# Shaping a nanobody against ribonuclease HII

The target is ribonuclease HII from Gemmiger, possibly a single domain of it: MMLKLRILDMKRFLQVLDTCSTRVQIVEPDGTHSCPIYAAVQENLCQRFEAAGYYLPLTLRVPDPSDYRKIVNYYVGDC

The binder is a nanobody (VHH) that starts as: ELQLVESGGGLVQAGGSLTVSCAASGFTLSNNNVGWSRQAPGKERELVAAIESDGGTEYADTVKGRFTISRDNAKNTLYLQMNSLKPEDTAMYYCAAVVAELDDDALELKPYWGQGTQVTVSG

Co-folded model of the target and the binder:
Amino acid sequence: MMLKLRILDMKRFLQVLDTCSTRVQIVEPDGTHSCPIYAAVQENLCQRFEAAGYYLPLTLRVPDPSDYRKIVNYYVGDC
Amino acid sequence: ELQLVESGGGLVQAGGSLTVSCAASGFTLSNNNVGWSRQAPGKERELVAAIESDGGTEYADTVKGRFTISRDNAKNTLYLQMNSLKPEDTAMYYCAAVVAELDDDALELKPYWGQGTQVTVSG
């Protein structure tokens, strides 16, 4: 499943991703995929979030329904 | 227009109970992920409780056993029953919903939230 969402709290989002399976991927517009389990990917996300003014649109590939539930529940709190 | 309006907050003594409500308009609560978050002064916002579109419930560890989330589909209203309240439960409580819409070949998650209702626990 492909998800489009807006990140408003990167620290909390990364904490949720740490509880997700390794099957979650970040999908870039150029078609590249990255796995957010790697620290370098998380650091890149933090840098992008700050550079964009604490608002980051992301596209995710989320094949596992339990990971989808965790991401949506985070997003309920990310107003 | 999608709208969420919280009510029912107030001042309550430690050990007491309070119910907060969230009326939804412009969408149906039963078809979407909905929940409550809270933010205390000087602290980060945290998820308190959620009902998923499939009916499953989730709670923060800090409120399990004390808080109960529910919805009344006929009134299109979300509730949070708070029992055994503690001073650390003092916060602005926000109702939120996530509406999922198909956008191209992806599902776009659109969050909506209310203005919040203040809960203050003294003692």

The site joins the target's N-terminal strand to its C-terminal helix and tail. The nanobody's CDR3 loop pairs backbone to backbone with target Met2 and Lys4, while CDR1, CDR2 and the framework meet the stretch from target Arg69 to Cys79.

All structures and binding outcomes here are computed, not measured. Numbering runs sequentially along each chain, not by antibody convention, and residues belong to the nanobody unless marked as the target's.

## CDR3 and the end of the target helix

What does Glu58→Thr + Asp103→Trp + Pro111→Trp do to the starting design? Predicted affinity falls sharply. Originally, Asp103 forms a salt bridge with target Lys4, Pro111 rests on target Tyr75, and Glu58 grazes target Asn73. The variant cannot be placed reliably, so crowding by the tryptophans is only a guess.

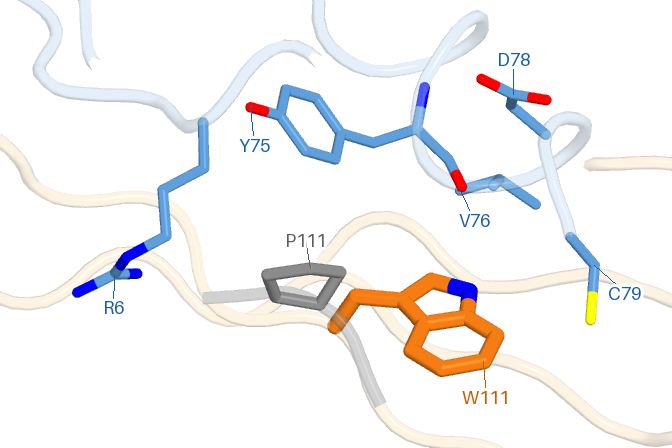
Pro111→Trp, with the old side chain gray, the new one orange, and target Arg6, Tyr75, Val76, Asp78 and Cys79 blue. Here and below, any dashes link polar atoms that lie close in one sampled model; the text follows the consensus of the predictions, so the two can differ.

How does Ala96→Ser fare? Predicted affinity falls. Alanine's methyl group sits against target Val76, whereas serine hydrogen-bonds to that residue's backbone. In these particular surroundings, the new bond may not repay the lost nonpolar contact.

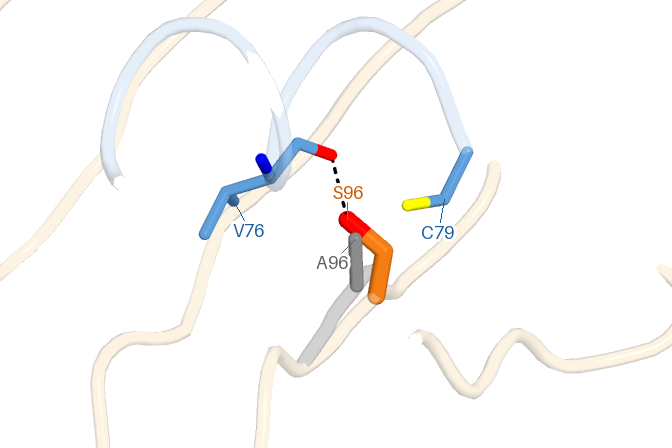
Ala96→Ser beside target Val76 and Cys79.

What follows from Asp105→Gly? Predicted affinity is about the same. Either residue only brushes target Met2, suggesting that this side chain contributes little.

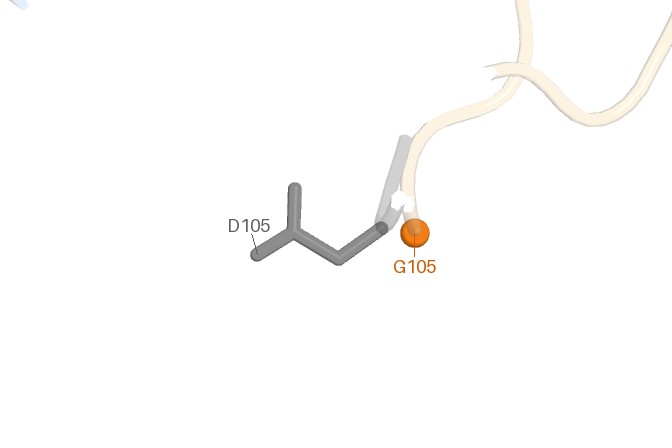
Asp105→Gly, with no target residue near enough to draw.

And next door, with Asp104→Asn? Predicted affinity again holds steady. Neither residue keeps a lasting contact with the target. Elsewhere, Asp54 gains a salt bridge to target Arg69 and Glu44 no longer sits near the like-charged target Asp9, without net benefit.

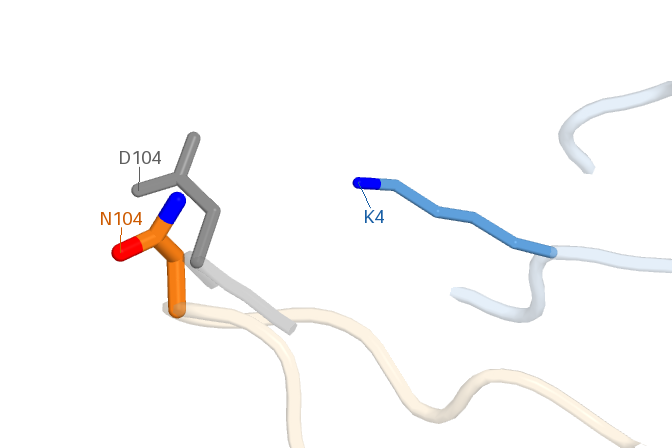
Asp104→Asn with target Lys4.

## Around target Arg69 and the paired strand

What happens with Glu52→Asp? Predicted affinity hardly moves, so the starting design remains the best design so far. The shorter acid keeps the salt bridge to target Arg69 but gives up packing against it, along with a hydrogen bond to target Asn73. New contacts from Arg45 and Pro111 to target Cys79 may compensate.

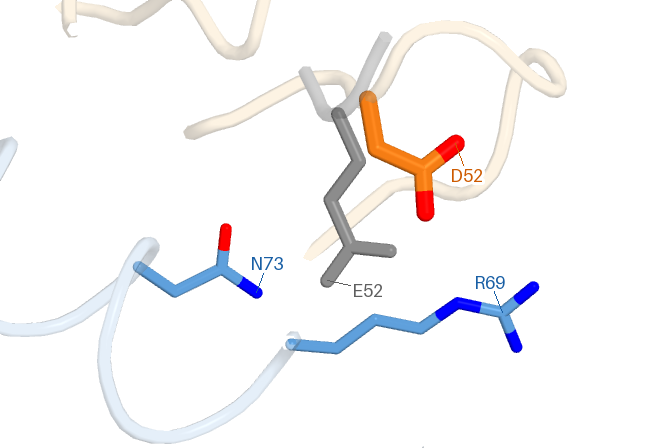
Glu52→Asp near target Arg69 and Asn73.

What comes of Glu52→Phe + Leu107→Trp + Glu108→Leu? Predicted affinity rises, and this becomes the best design so far. Phe52 lies across target Arg69, Val72 and Asn73, while Asp54 takes over the salt bridge to that arginine. Trp107 preserves the backbone pairing and leans on target Met1, where leucine touched target Leu3. Leu108, like the glutamate, lies against target Lys4. Broader nonpolar contact plausibly helps, though no single substitution can be credited.

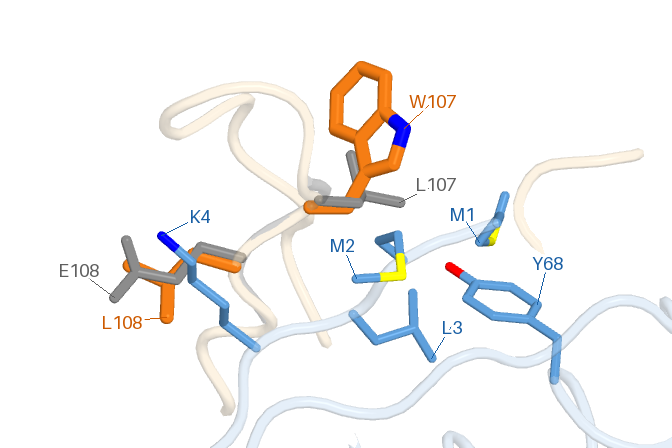
Leu107→Trp + Glu108→Leu with target Met1 through Lys4 and Tyr68.

How does this design respond to Ser53→Gly + Asp103→Gln + Pro111→Leu? Its predicted affinity falls steeply. Gly53 loses a faint contact with target Tyr68, neutral Gln103 cannot keep the salt bridge to target Lys4, and Leu111 meets target Cys79 instead of target Tyr75. Trp113 also loses a hydrogen bond to that tyrosine's backbone. Proline's rigidity may help position this end of CDR3, but its role is not isolated.

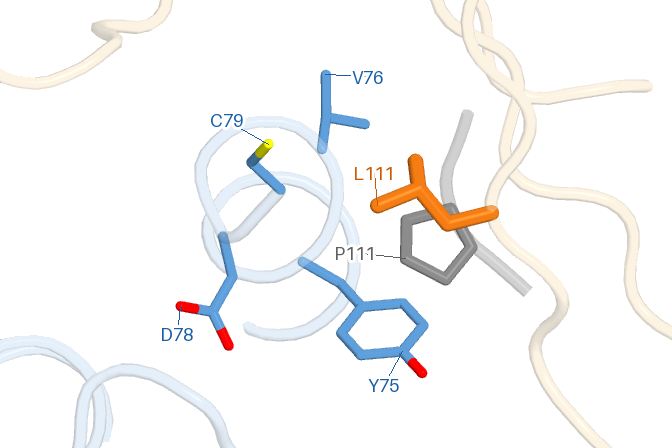
Pro111→Leu among target Tyr75, Val76, Asp78 and Cys79.

## The nonpolar surface between strand and helix

Where does Asn33→Tyr + Ala100→Leu + Leu109→Met lead? Predicted affinity rises, and all three substitutions are carried forward. Tyr33 trades a hydrogen bond to target Tyr68 for one to target Asn73, and covers target Val76 as well as Val72. Met109 keeps its backbone pairing and extends its packing from target Tyr75 to target Leu3 and Val72. Leu100 only skims target Met1 and Tyr68. Together, the longer side chains probably fill this hydrophobic surface more fully.

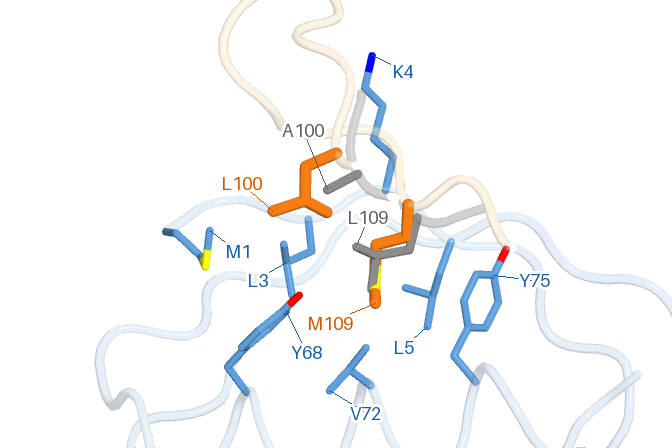
Leu109→Met + Ala100→Leu with target residues including Leu3, Tyr68, Val72 and Tyr75.

What is the effect of Tyr33→Met alone? Predicted affinity falls. Methionine still covers target Val72 and Val76, but the hydrogen bond to target Asn73 disappears, as does Phe52's contact with that residue. Tyrosine's rigid ring, its hydroxyl or both seem to offer something a flexible chain does not.

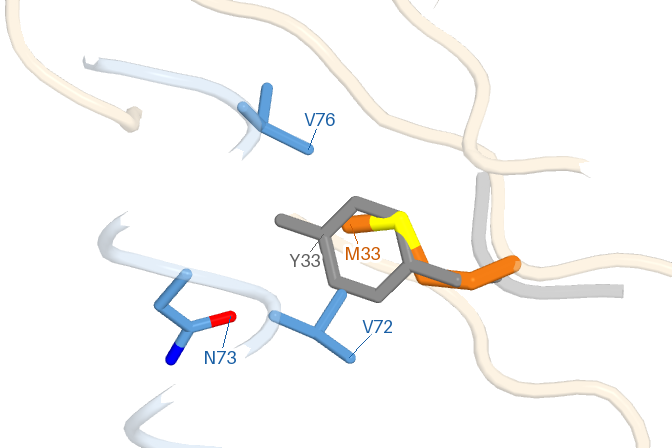
Tyr33→Met facing target Val72, Asn73 and Val76.

What about Ala50→Gln + Phe52→Tyr + Leu100→Ile? There is a large fall in predicted affinity. Beforehand, Phe52 lies on the target helix, with Ala50 just reaching target Asn73 and Leu100 making only light contact. No dependable arrangement emerges for the variant, so contacts cannot show which substitution is responsible.

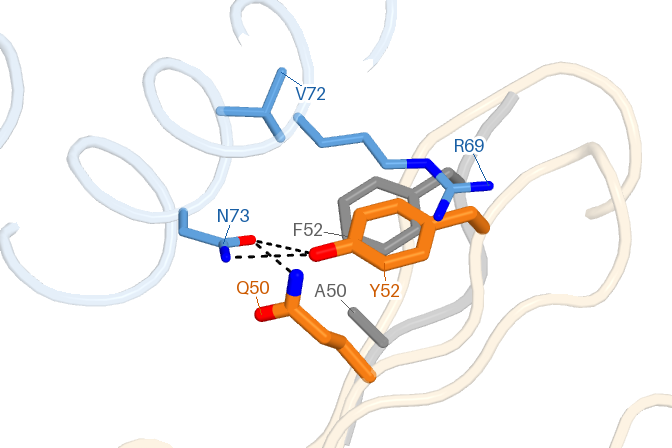
Phe52→Tyr + Ala50→Gln near target Arg69, Val72 and Asn73.

## The polar edges of the site

Does Ala50→Ser + Glu58→Ser + Asp103→Gln alter the picture? Predicted affinity stays about level, and the variant is not kept. Ser50 supplies a hydrogen bond to target Asn73 as position 58 gives one up. Gln103 loses the salt bridge and most other contact with target Lys4, which suggests that this charge pair is dispensable here.

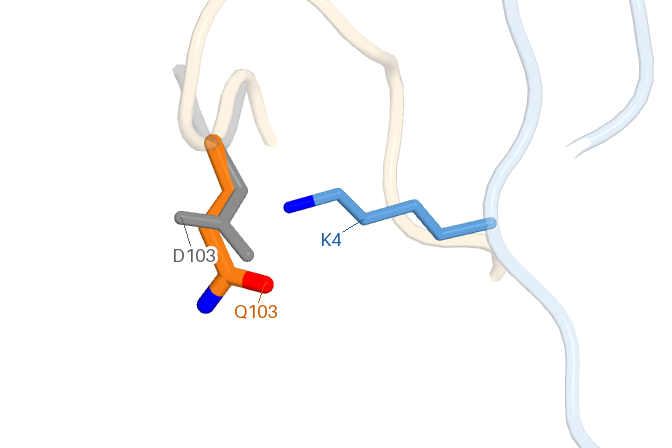
Asp103→Gln beside target Lys4.

How does Phe52→Asp + Leu108→Asp + Met109→Leu turn out? Predicted affinity falls a long way. Asp52 and Asp108 form salt bridges with target Arg69 and Arg6, respectively. However, the phenyl ring's contact with the helix is gone, and Leu109 does not reach target Val72. Exposed charge pairs compete with water and may be poor compensation for that packing.

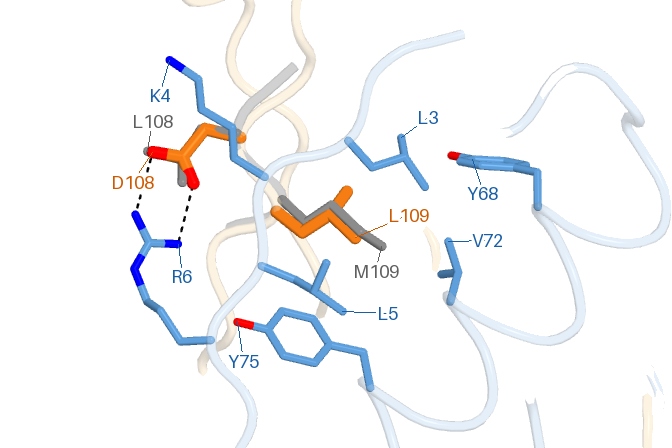
Met109→Leu + Leu108→Asp with target residues including Lys4, Arg6, Val72 and Tyr75.

What does Leu108→Tyr bring? Predicted affinity falls. Both side chains lie against target Lys4, whose long stem offers a nonpolar surface, so the contacts do not explain the difference.

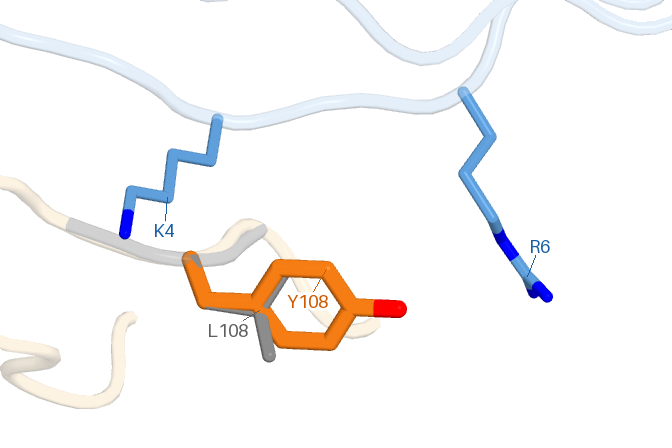
Leu108→Tyr near target Lys4 and Arg6.

What if Phe52→Asp is made by itself? The result is a fall in predicted affinity. Asp52 forms a salt bridge with target Arg69, but Asp54 loses its own, and the ring's packing on target Arg69, Val72 and Asn73 vanishes. The variant appears to surrender aromatic contact merely to relocate a charge pair.

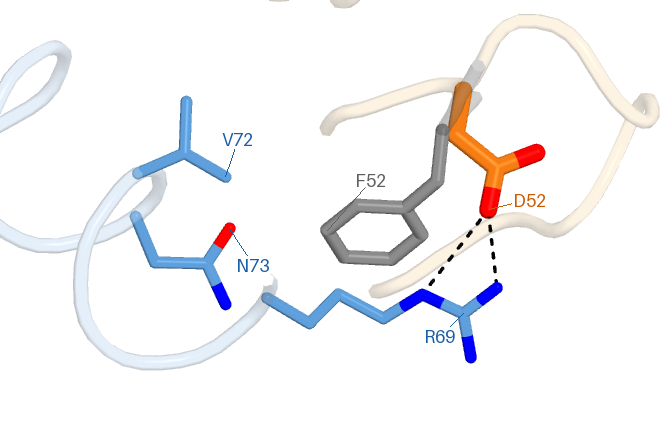
Phe52→Asp opposite target Arg69, Val72 and Asn73.

## From the target's tail back to its strand

How does Ala96→Ser behave in the best design so far? Predicted affinity rises, and the serine is kept. Here either residue only grazes target Val76, so there is less local packing to lose than in the starting design. Elsewhere, Glu44 settles against target Cys79 and Arg45 hydrogen-bonds to the backbone of target Gly77, although it also nears the like-charged target Arg12. Tyr33 loses its hydrogen bond, and Phe52 packs only against target Arg69. The benefit may be indirect, arising from how the framework meets the tail.

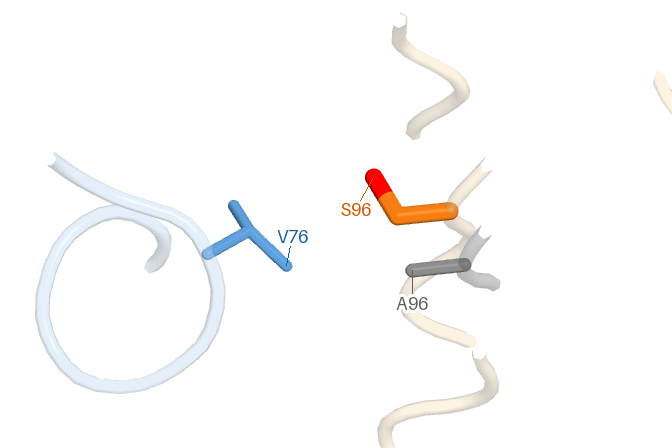
Ala96→Ser with target Val76.

What results from Phe52→Glu + Ser96→Ala + Met109→Leu? Predicted affinity falls heavily. Glu52 adds a salt bridge to target Arg69 and Ala96 rests on target Val76, but the framework's new tail contacts disappear. Met109 by now touches target Leu3, Leu5, Tyr68, Ile71, Val72 and Tyr75, whereas leucine retains only target Leu3, Leu5 and Tyr75. Its shorter, branched chain may account for part of the loss.

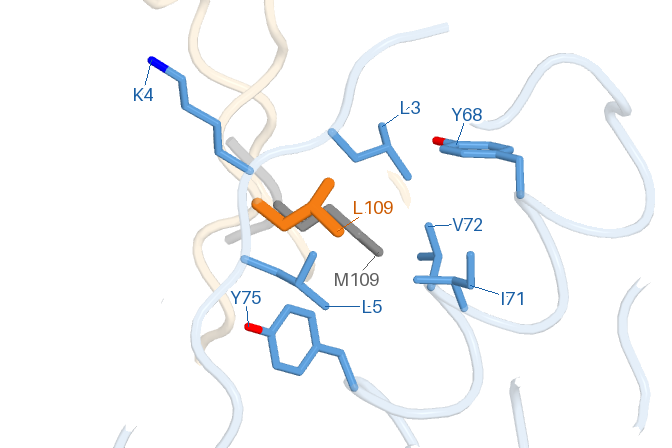
Met109→Leu among target Leu3, Lys4, Leu5, Tyr68, Ile71, Val72 and Tyr75.

How does Phe52→Glu + Trp107→Tyr + Met109→Leu compare? Predicted affinity falls far below that of the best design so far. The replaced side chains contact target Arg69, target Met1 and the surface between strand and helix, respectively. The variant's placement is too uncertain to say what takes over from those contacts.

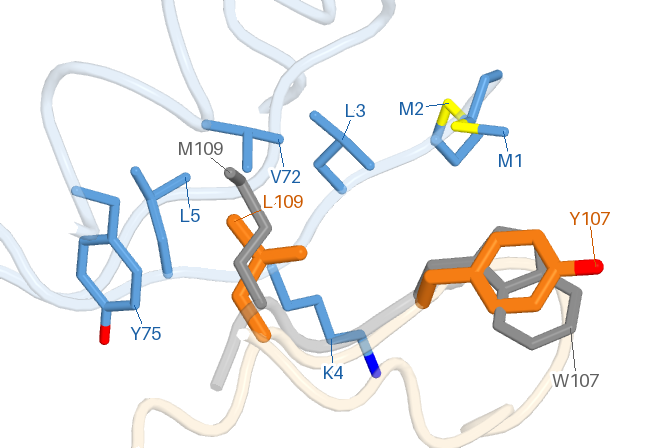
Met109→Leu + Trp107→Tyr with target Met1 through Leu5, Val72 and Tyr75.

What does Phe52→Asp + Leu100→Ala + Leu108→Asp do? Predicted affinity falls sharply. The aspartates exchange packing for salt bridges to target Arg69 and Arg6, and Ala100 loses the contact that leucine now makes with target Tyr68. The nanobody also shifts on the target, breaking framework contacts with target Cys79. Charge pairs again seem unable to replace nonpolar contact.

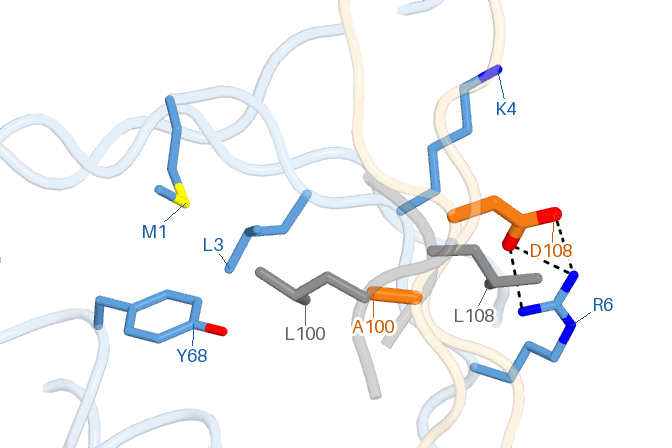
Leu108→Asp + Leu100→Ala with target Met1, Leu3, Lys4, Arg6 and Tyr68.

## The whole interface

The best design overall is: ELQLVESGGGLVQAGGSLTVSCAASGFTLSNNYVGWSRQAPGKERELVAAIFSDGGTEYADTVKGRFTISRDNAKNTLYLQMNSLKPEDTAMYYCSAVVLELDDDAWLMKPYWGQGTQVTVSG

It carries Asn33→Tyr + Glu52→Phe + Ala96→Ser + Ala100→Leu + Leu107→Trp + Glu108→Leu + Leu109→Met. Its predicted affinity is far above the starting design's, and its interface is modelled with confidence.

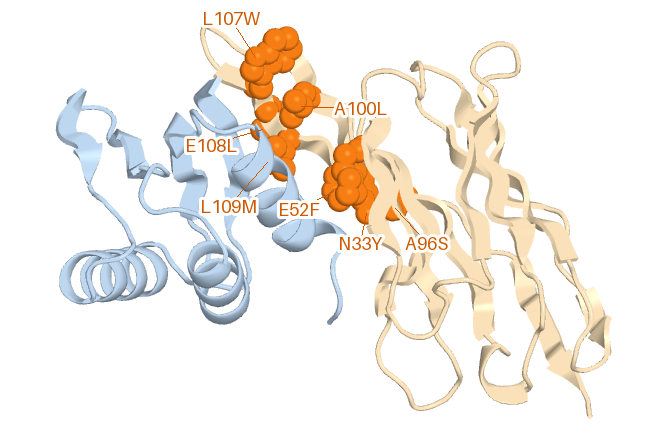
The final complex, with the target pale blue, the nanobody pale orange and the side chains that differ from the start as orange spheres.

Along the target's strand, the predictions favor backbone pairing through positions 107 and 109, backed by nonpolar side chains. Trp107 covers target Met1, Leu108 lies along target Lys4, and flexible Met109 spans strand and helix. On the helix, they favor aromatic Tyr33 over target Val72 and Val76, Phe52 against target Arg69, and Leu100 at target Tyr68, with Asp54 supplying the arginine's countercharge. Single substitutions support the choices at 33, 52 and 108, while those at 100, 107 and 109 rest on combined changes.

Toward the tail, the favored design keeps Pro111 on target Tyr75, Trp113 on target Val76, and Glu44, Arg45 and Leu47 along the target's last residues. Serine at 96 helps only in the remodelled interface. The predictions argue against methionine at 33, tyrosine at 108, combinations that replace Pro111 or return Met109 to leucine, and trading packing for an acid simply because a target arginine is nearby.